# Designing a nanobody against an acidic face of an HPt domain

One glutamate stands out on this target, an HPt domain-containing protein from unclassified Paracoccaceae. It sits on a helix among other acidic residues, with arginine, serine and tyrosine side chains from the starting nanobody gathered around it.

Target sequence, possibly one domain of the full protein: MTAMTETRLSGSDLTQRVAQVRAGFLDTLDERILDLEGLKAMVIKGQKRGEALQAIANQAHRIRGVAGTLGFAALGALAGQVDDAFSAFCDAESRSHQQLRAFWKDGGPLLESMLDEMERLMDQ

Starting nanobody: QVQLQESGGGLVQAGGSLRLSCTVSGRTDGTYAMGWFRQAAGKGREFVAAMRRRSGYTYHTDSVKGRFTISKDSAKNTMYLQMNSLKPEDTAVYYCAHGDSAGRYDSPESYDNWGQGTQVTVSS

Folding the sequences together gives this model.
């Protein structure tokens, strides 16, 4: 009898609001993927590499904060790893093609894993 | 060196269906994305659909979502565009495209190889 209190109905309103905020974030993933793929292409093709690497770090940093807050734990973790790795490389002020190739051996696949998770979330 | 050949175009009445095929030959071990673009008379090439190689996730422009489906048959090295509920506005030359490096999947500049095109004409 008591299971039908107004308090239970108020909880469903809060749940719907959280779902709407999460859906709004998922709706941004398409454009974020497009931007990241463009930056990745700049790195691979040698076009403004320093700026592109820093922009990837900045994008990952923003995704890390939003995804973590909204409970997208896997994306938040991957974005955090990308943020940390790319930021550390950019701060080291690397100048050689050899240093970039060494970084990219692990950094590239890490970025791809973040992109794959973003696409997985769009599929649900 | 990747070579692309489209087929399956033709004349169809509004509401009808066509399936375009794109046969891919040559070196494909570096494929980043495959896509379909279209060009109506007097206009630039417009993004229709793409499949990202790594994840297999498919992208469609808003005007064709729910009507067009991109797919592939890896055994035949063939990409398809199933086009249902065709409208006169879909009239164009349709091109398949192949990109072997990263880039925005909705930009023609991200694709390195193009087919010669197949005409699709939708009569009212």

That glutamate is target E119, and it faces the binder's CDR2. CDR1 reaches target E37, while CDR3 lies across target L34, D35, K40 and A41. Numbering runs sequentially along each chain rather than by an antibody scheme. All structures and binding changes here are computed, and none has been checked by measurement. Each variant is built on and compared with the incumbent, the best design so far.

## Variant 1: Y105F

Y105F in CDR3 is predicted to be beneficial and is carried forward. The ring still rests against target L34 and now also meets E37, while binder framework residue K65 gains a salt bridge to target D30. Losing the hydroxyl may let the ring settle more comfortably beside the leucine.

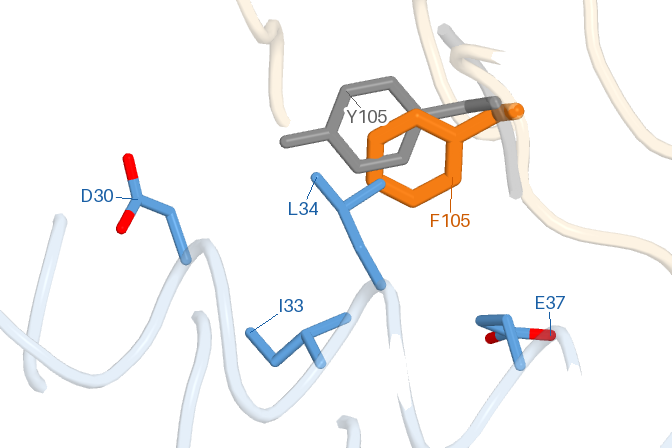
Y105F with target D30, I33, L34 and E37; close-ups show the old side chain in gray, the new one in orange and target residues in blue. Dashes in these pictures mark polar contacts in a single prediction; the text follows the consensus of the predictions, so the two can differ.

## Variant 2: S55E

With S55E in CDR2, the modelled interaction gets much weaker. The serine hydrogen-bonds to target E119, and the variant cannot be placed reliably. Putting a carboxylate beside that glutamate probably replaces attraction with repulsion.

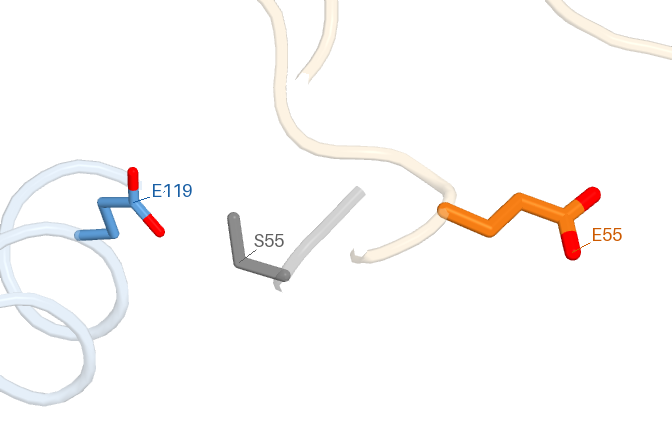
S55E overlaid on the earlier design's pose, with target E119.

## Variant 3: S55G and Y57S

Together, S55G and Y57S underperform badly in silico. Glycine removes the hydroxyl that bonds to target E119, and serine removes the ring lying against target E119, M122 and D123. No dependable pose emerges, and either CDR2 substitution could be responsible.

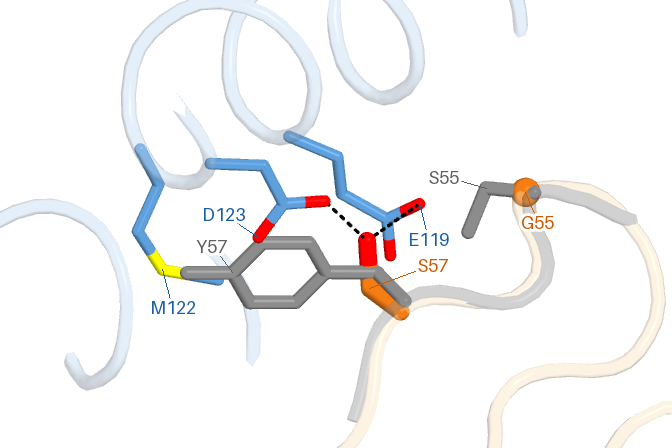
Y57S and S55G with target E119, M122 and D123.

## Variant 4: Y32S

Y32S in CDR1 is predicted to be deleterious. The tyrosine both leans on target E37 and hydrogen-bonds to it, whereas serine makes no lasting contact. Its hydroxyl presumably cannot reach far enough.

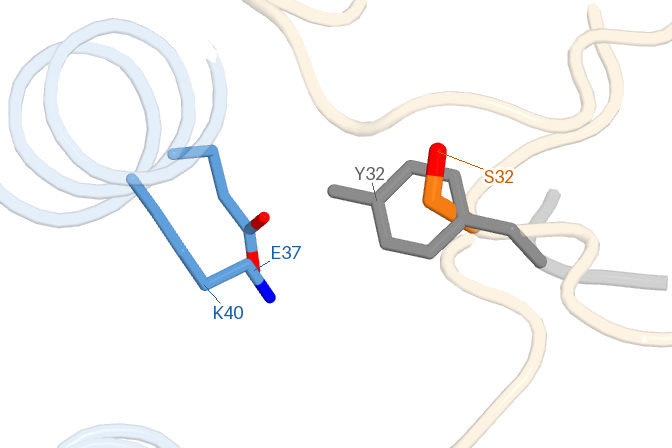
Y32S with target E37 and K40.

## Variant 5: F105Y and D106F

The CDR3 pair F105Y and D106F makes the modelled interaction far weaker. In the incumbent both positions touch target L34, but the variant has no trustworthy pose. Tyrosine is already the less favored residue at binder position 105, and the share of the loss due to D106F is not isolated.

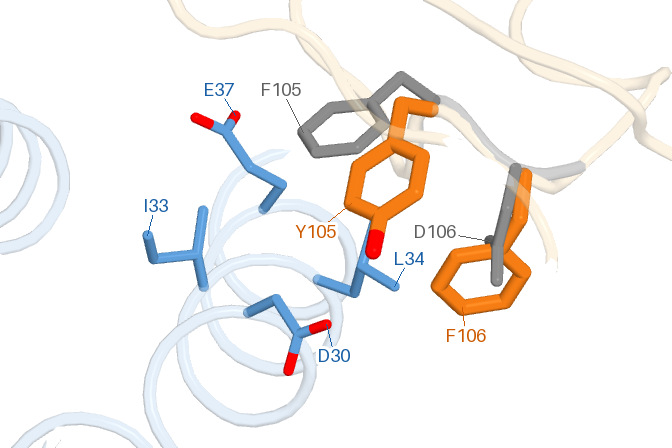
F105Y and D106F overlaid on the earlier pose, with target D30, I33, L34 and E37.

## Variant 6: S55T and G103F

Combining S55T in CDR2 with G103F in CDR3 is predicted to be strongly deleterious. Binder G103 only grazes target E37, G38 and A41, so a phenyl ring may have little room there. Threonine's extra methyl could also disturb the hydrogen bond to target E119. With the variant's placement uncertain, both remain guesses.

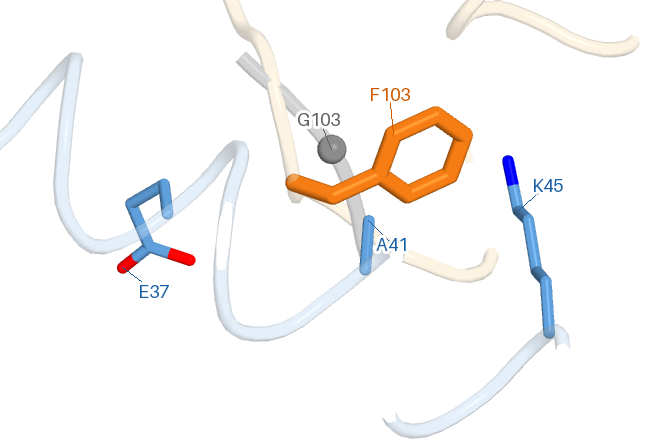
G103F overlaid on the earlier pose, with target E37, A41 and K45.

## Variant 7: R52G

R52G in CDR2 outperforms the incumbent in silico and is kept alongside Y105F. The arginine forms salt bridges with target E37, E112, D116 and E119, but also sits near the positive target K40. Glycine merely brushes E119. Meanwhile, binder R54 gains packing against target E119, and binder Y57 loses its contact with target D123.

The contacts do not readily explain a gain after so many salt bridges disappear. Relief of crowding or repulsion is one possibility.

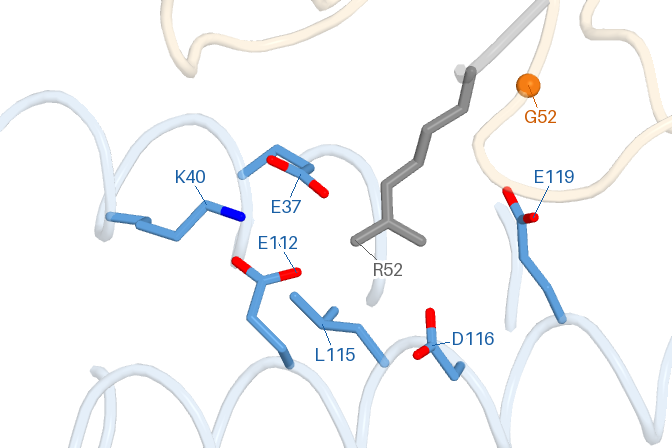
R52G with target E37, K40, E112, L115, D116 and E119.

## Variant 8: R53D

The modelled interaction gets much weaker with R53D in CDR2. In the G52 incumbent, binder R53 does much of what R52 did, forming salt bridges to target E37, E112 and D116 while lying near K40. It also hydrogen-bonds to the target E112 backbone and rests against L115 and E119.

The aspartate variant yields no reliable pose. This acidic cluster seems to want a positive partner, which would also help explain why R52 can be spared.

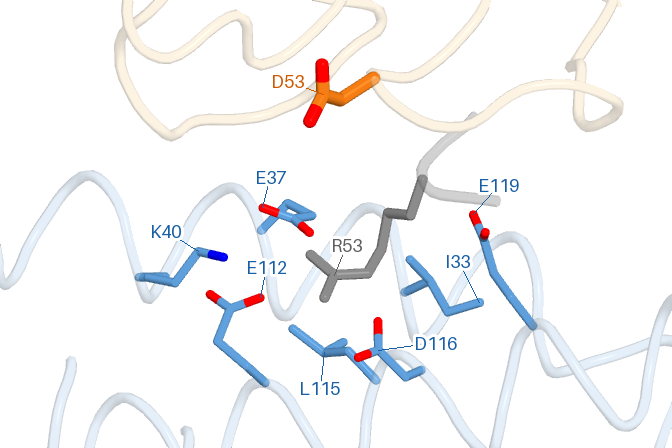
R53D overlaid on the earlier pose, with target I33, E37, K40, E112, L115, D116 and E119.

## Variant 9: G52K and E109N

G52K in CDR2 with E109N in CDR3 is predicted to be strongly beneficial, and both substitutions enter the incumbent. Where glycine had almost no contact, lysine forms salt bridges to target E37, E112 and E119, without the original arginine's close approach to K40. Binder E109 only skims target K45, and N109 has no steady partner.

Elsewhere, binder Y57 gains a hydrogen bond to target D30 and packing against I33, and binder D106 no longer sits near the like-charged target E31. Target E119 loses its packing with binder R54 and its hydrogen bond with binder Y59. The lysine offers the more obvious explanation, but neither substitution is tested alone.

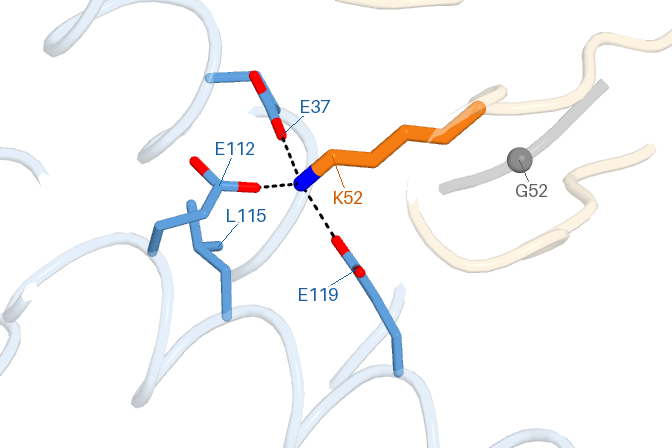
G52K with target E37, E112, L115 and E119.

## Variant 10: Y57K

Y57K in CDR2 underperforms by a wide margin in silico. Lysine still touches target E119 and M122 and adds a salt bridge to D123, but gives up the tyrosine's contacts with D30 and I33. Binder Y59 regains its hydrogen bond to target E119, while binder K52 loses packing there and its bridge to target E112. An added charge pair apparently cannot replace the ring and its hydroxyl.

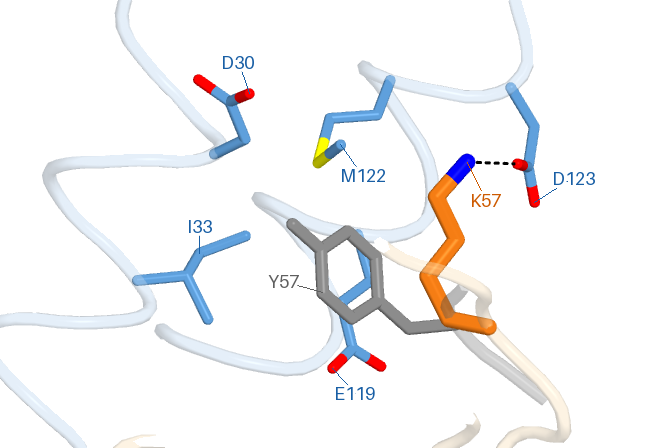
Y57K with target D30, I33, E119, M122 and D123.

## Variant 11: Y32S

On the K52 incumbent, Y32S is predicted to be strongly deleterious. The tyrosine now hydrogen-bonds to target K40 as well as E37, and serine holds neither. Binder A102 also comes away from target K40 and A41, although binder S101 gains a backbone hydrogen bond to target K45. This suggests that the CDR1 tyrosine also helps seat CDR3.

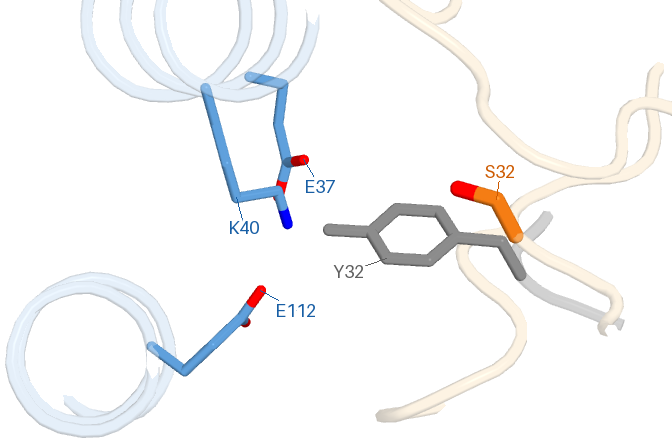
Y32S with target E37, K40 and E112.

## Variant 12: Y32K and A102I

Pairing Y32K in CDR1 with A102I in CDR3 leaves the modelled interaction far weaker. Despite its charge, lysine finds no stable partner in place of the tyrosine's bonds to target E37 and K40. Isoleucine keeps alanine's contact with target A41, loses K40 and adds a backbone hydrogen bond to K45. Either substitution may contribute.

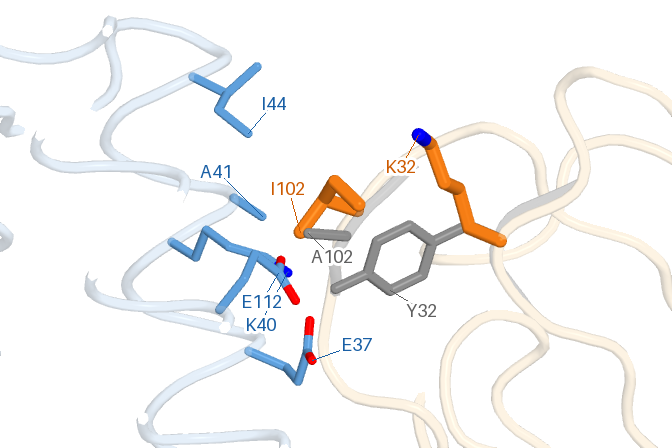
A102I and Y32K with target E37, K40, A41, I44 and E112.

## Variant 13: K52W and S55K

The CDR2 variant carrying K52W and S55K underperforms severely in silico. Tryptophan cannot form the salt bridges to target E37, E112 and E119, and a long lysine replaces the small serine bonded to E119. Moving the positive charge along the loop does not seem to compensate, though there is no credible pose to inspect.

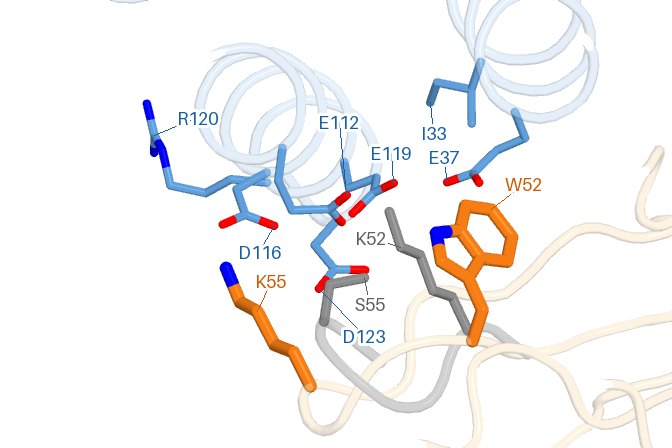
K52W and S55K overlaid on the earlier pose, with target I33, E37, E112, D116, E119, R120 and D123.

## Variant 14: A102L

A102L in CDR3 is predicted to be highly deleterious. Leucine retains alanine's packing against target K40 and A41, adds I44 and makes a backbone hydrogen bond to K45. These contacts do not explain the loss, though accommodating the bulk might strain the loop.

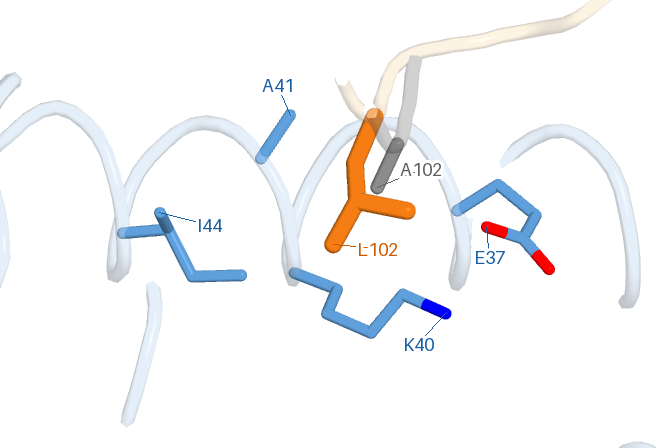
A102L with target E37, K40, A41 and I44.

## Variant 15: G103A

With G103A in CDR3, the modelled interaction becomes much weaker. Glycine lies lightly over target E37, G38 and A41, and just one added methyl leaves the pose unresolved. The loop may need glycine's close approach or its backbone freedom, which would also fit the variant containing G103F.

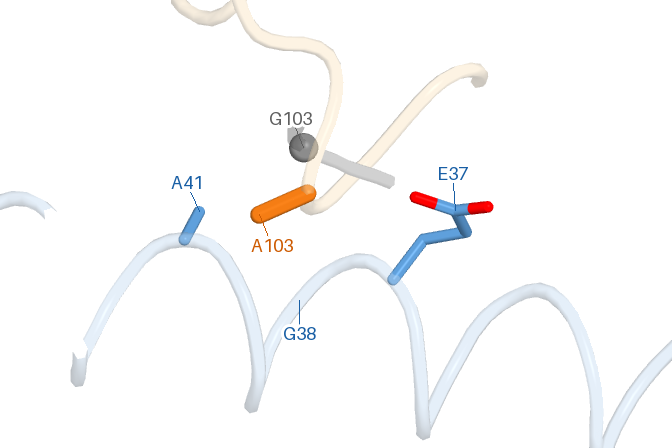
G103A overlaid on the earlier pose, with target E37, G38 and A41.

## Variant 16: S101P

S101P in CDR3 underperforms in silico. Serine hardly meets target K45, whereas proline rests against both I44 and K45. However, binder A102 loses target K40 and A41, so the rigid ring may be pulling its neighbor out of place.

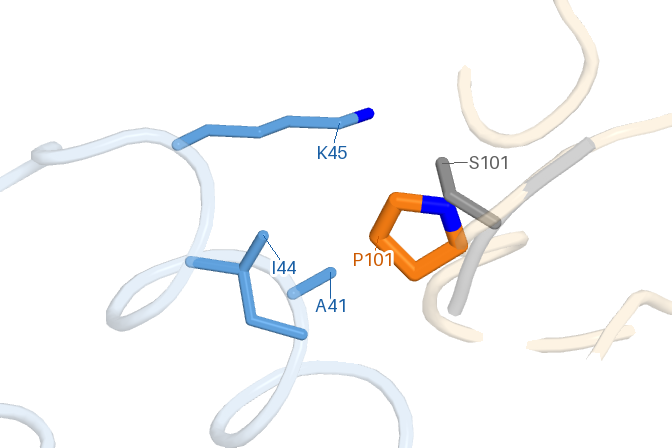
S101P with target A41, I44 and K45.

## The resulting design and what the target favors

The best design is variant 9, which carries R52K, Y105F and E109N relative to the start. It far outperforms the starting nanobody in silico, and its interface is predicted with confidence.

Final sequence: QVQLQESGGGLVQAGGSLRLSCTVSGRTDGTYAMGWFRQAAGKGREFVAAMKRRSGYTYHTDSVKGRFTISKDSAKNTMYLQMNSLKPEDTAVYYCAHGDSAGRFDSPNSYDNWGQGTQVTVSS

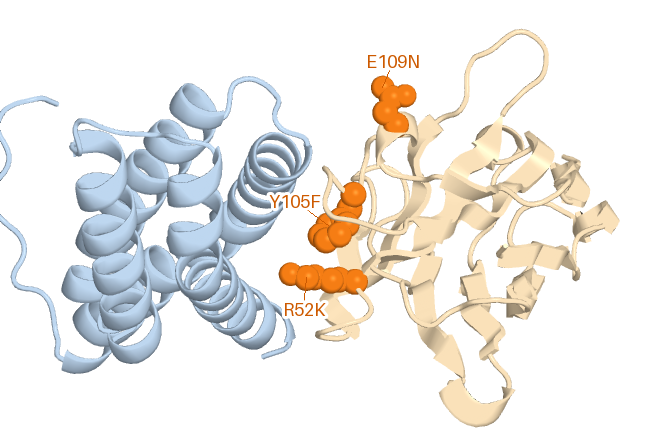
The whole final complex, with the target in pale blue, the binder in pale orange and side chains that differ from the start as orange spheres.

The predictions favor a well-placed positive charge in CDR2 facing target E37, E112 and E119. The best design supplies it with K52, backed by binder R54 against target E112 and D116. Binder K65 and R104 add salt bridges to target D30 and D35, respectively.

Around those charges, the models favor binder tyrosines at 32 and 57, which combine packing with hydrogen bonding, and a small serine at 55 beside target E119. In CDR3 they prefer phenylalanine at 105 against target L34, with alanine at 102 and glycine at 103 where the loop crosses the helix.

They disfavor acidic residues at binder positions 53 and 55, extra bulk at 102 and 103, and proline at 101. Even on this acidic face, variants that trade either of those tyrosines for lysine are predicted to bind less well, so where a charge sits appears to matter as much as its sign.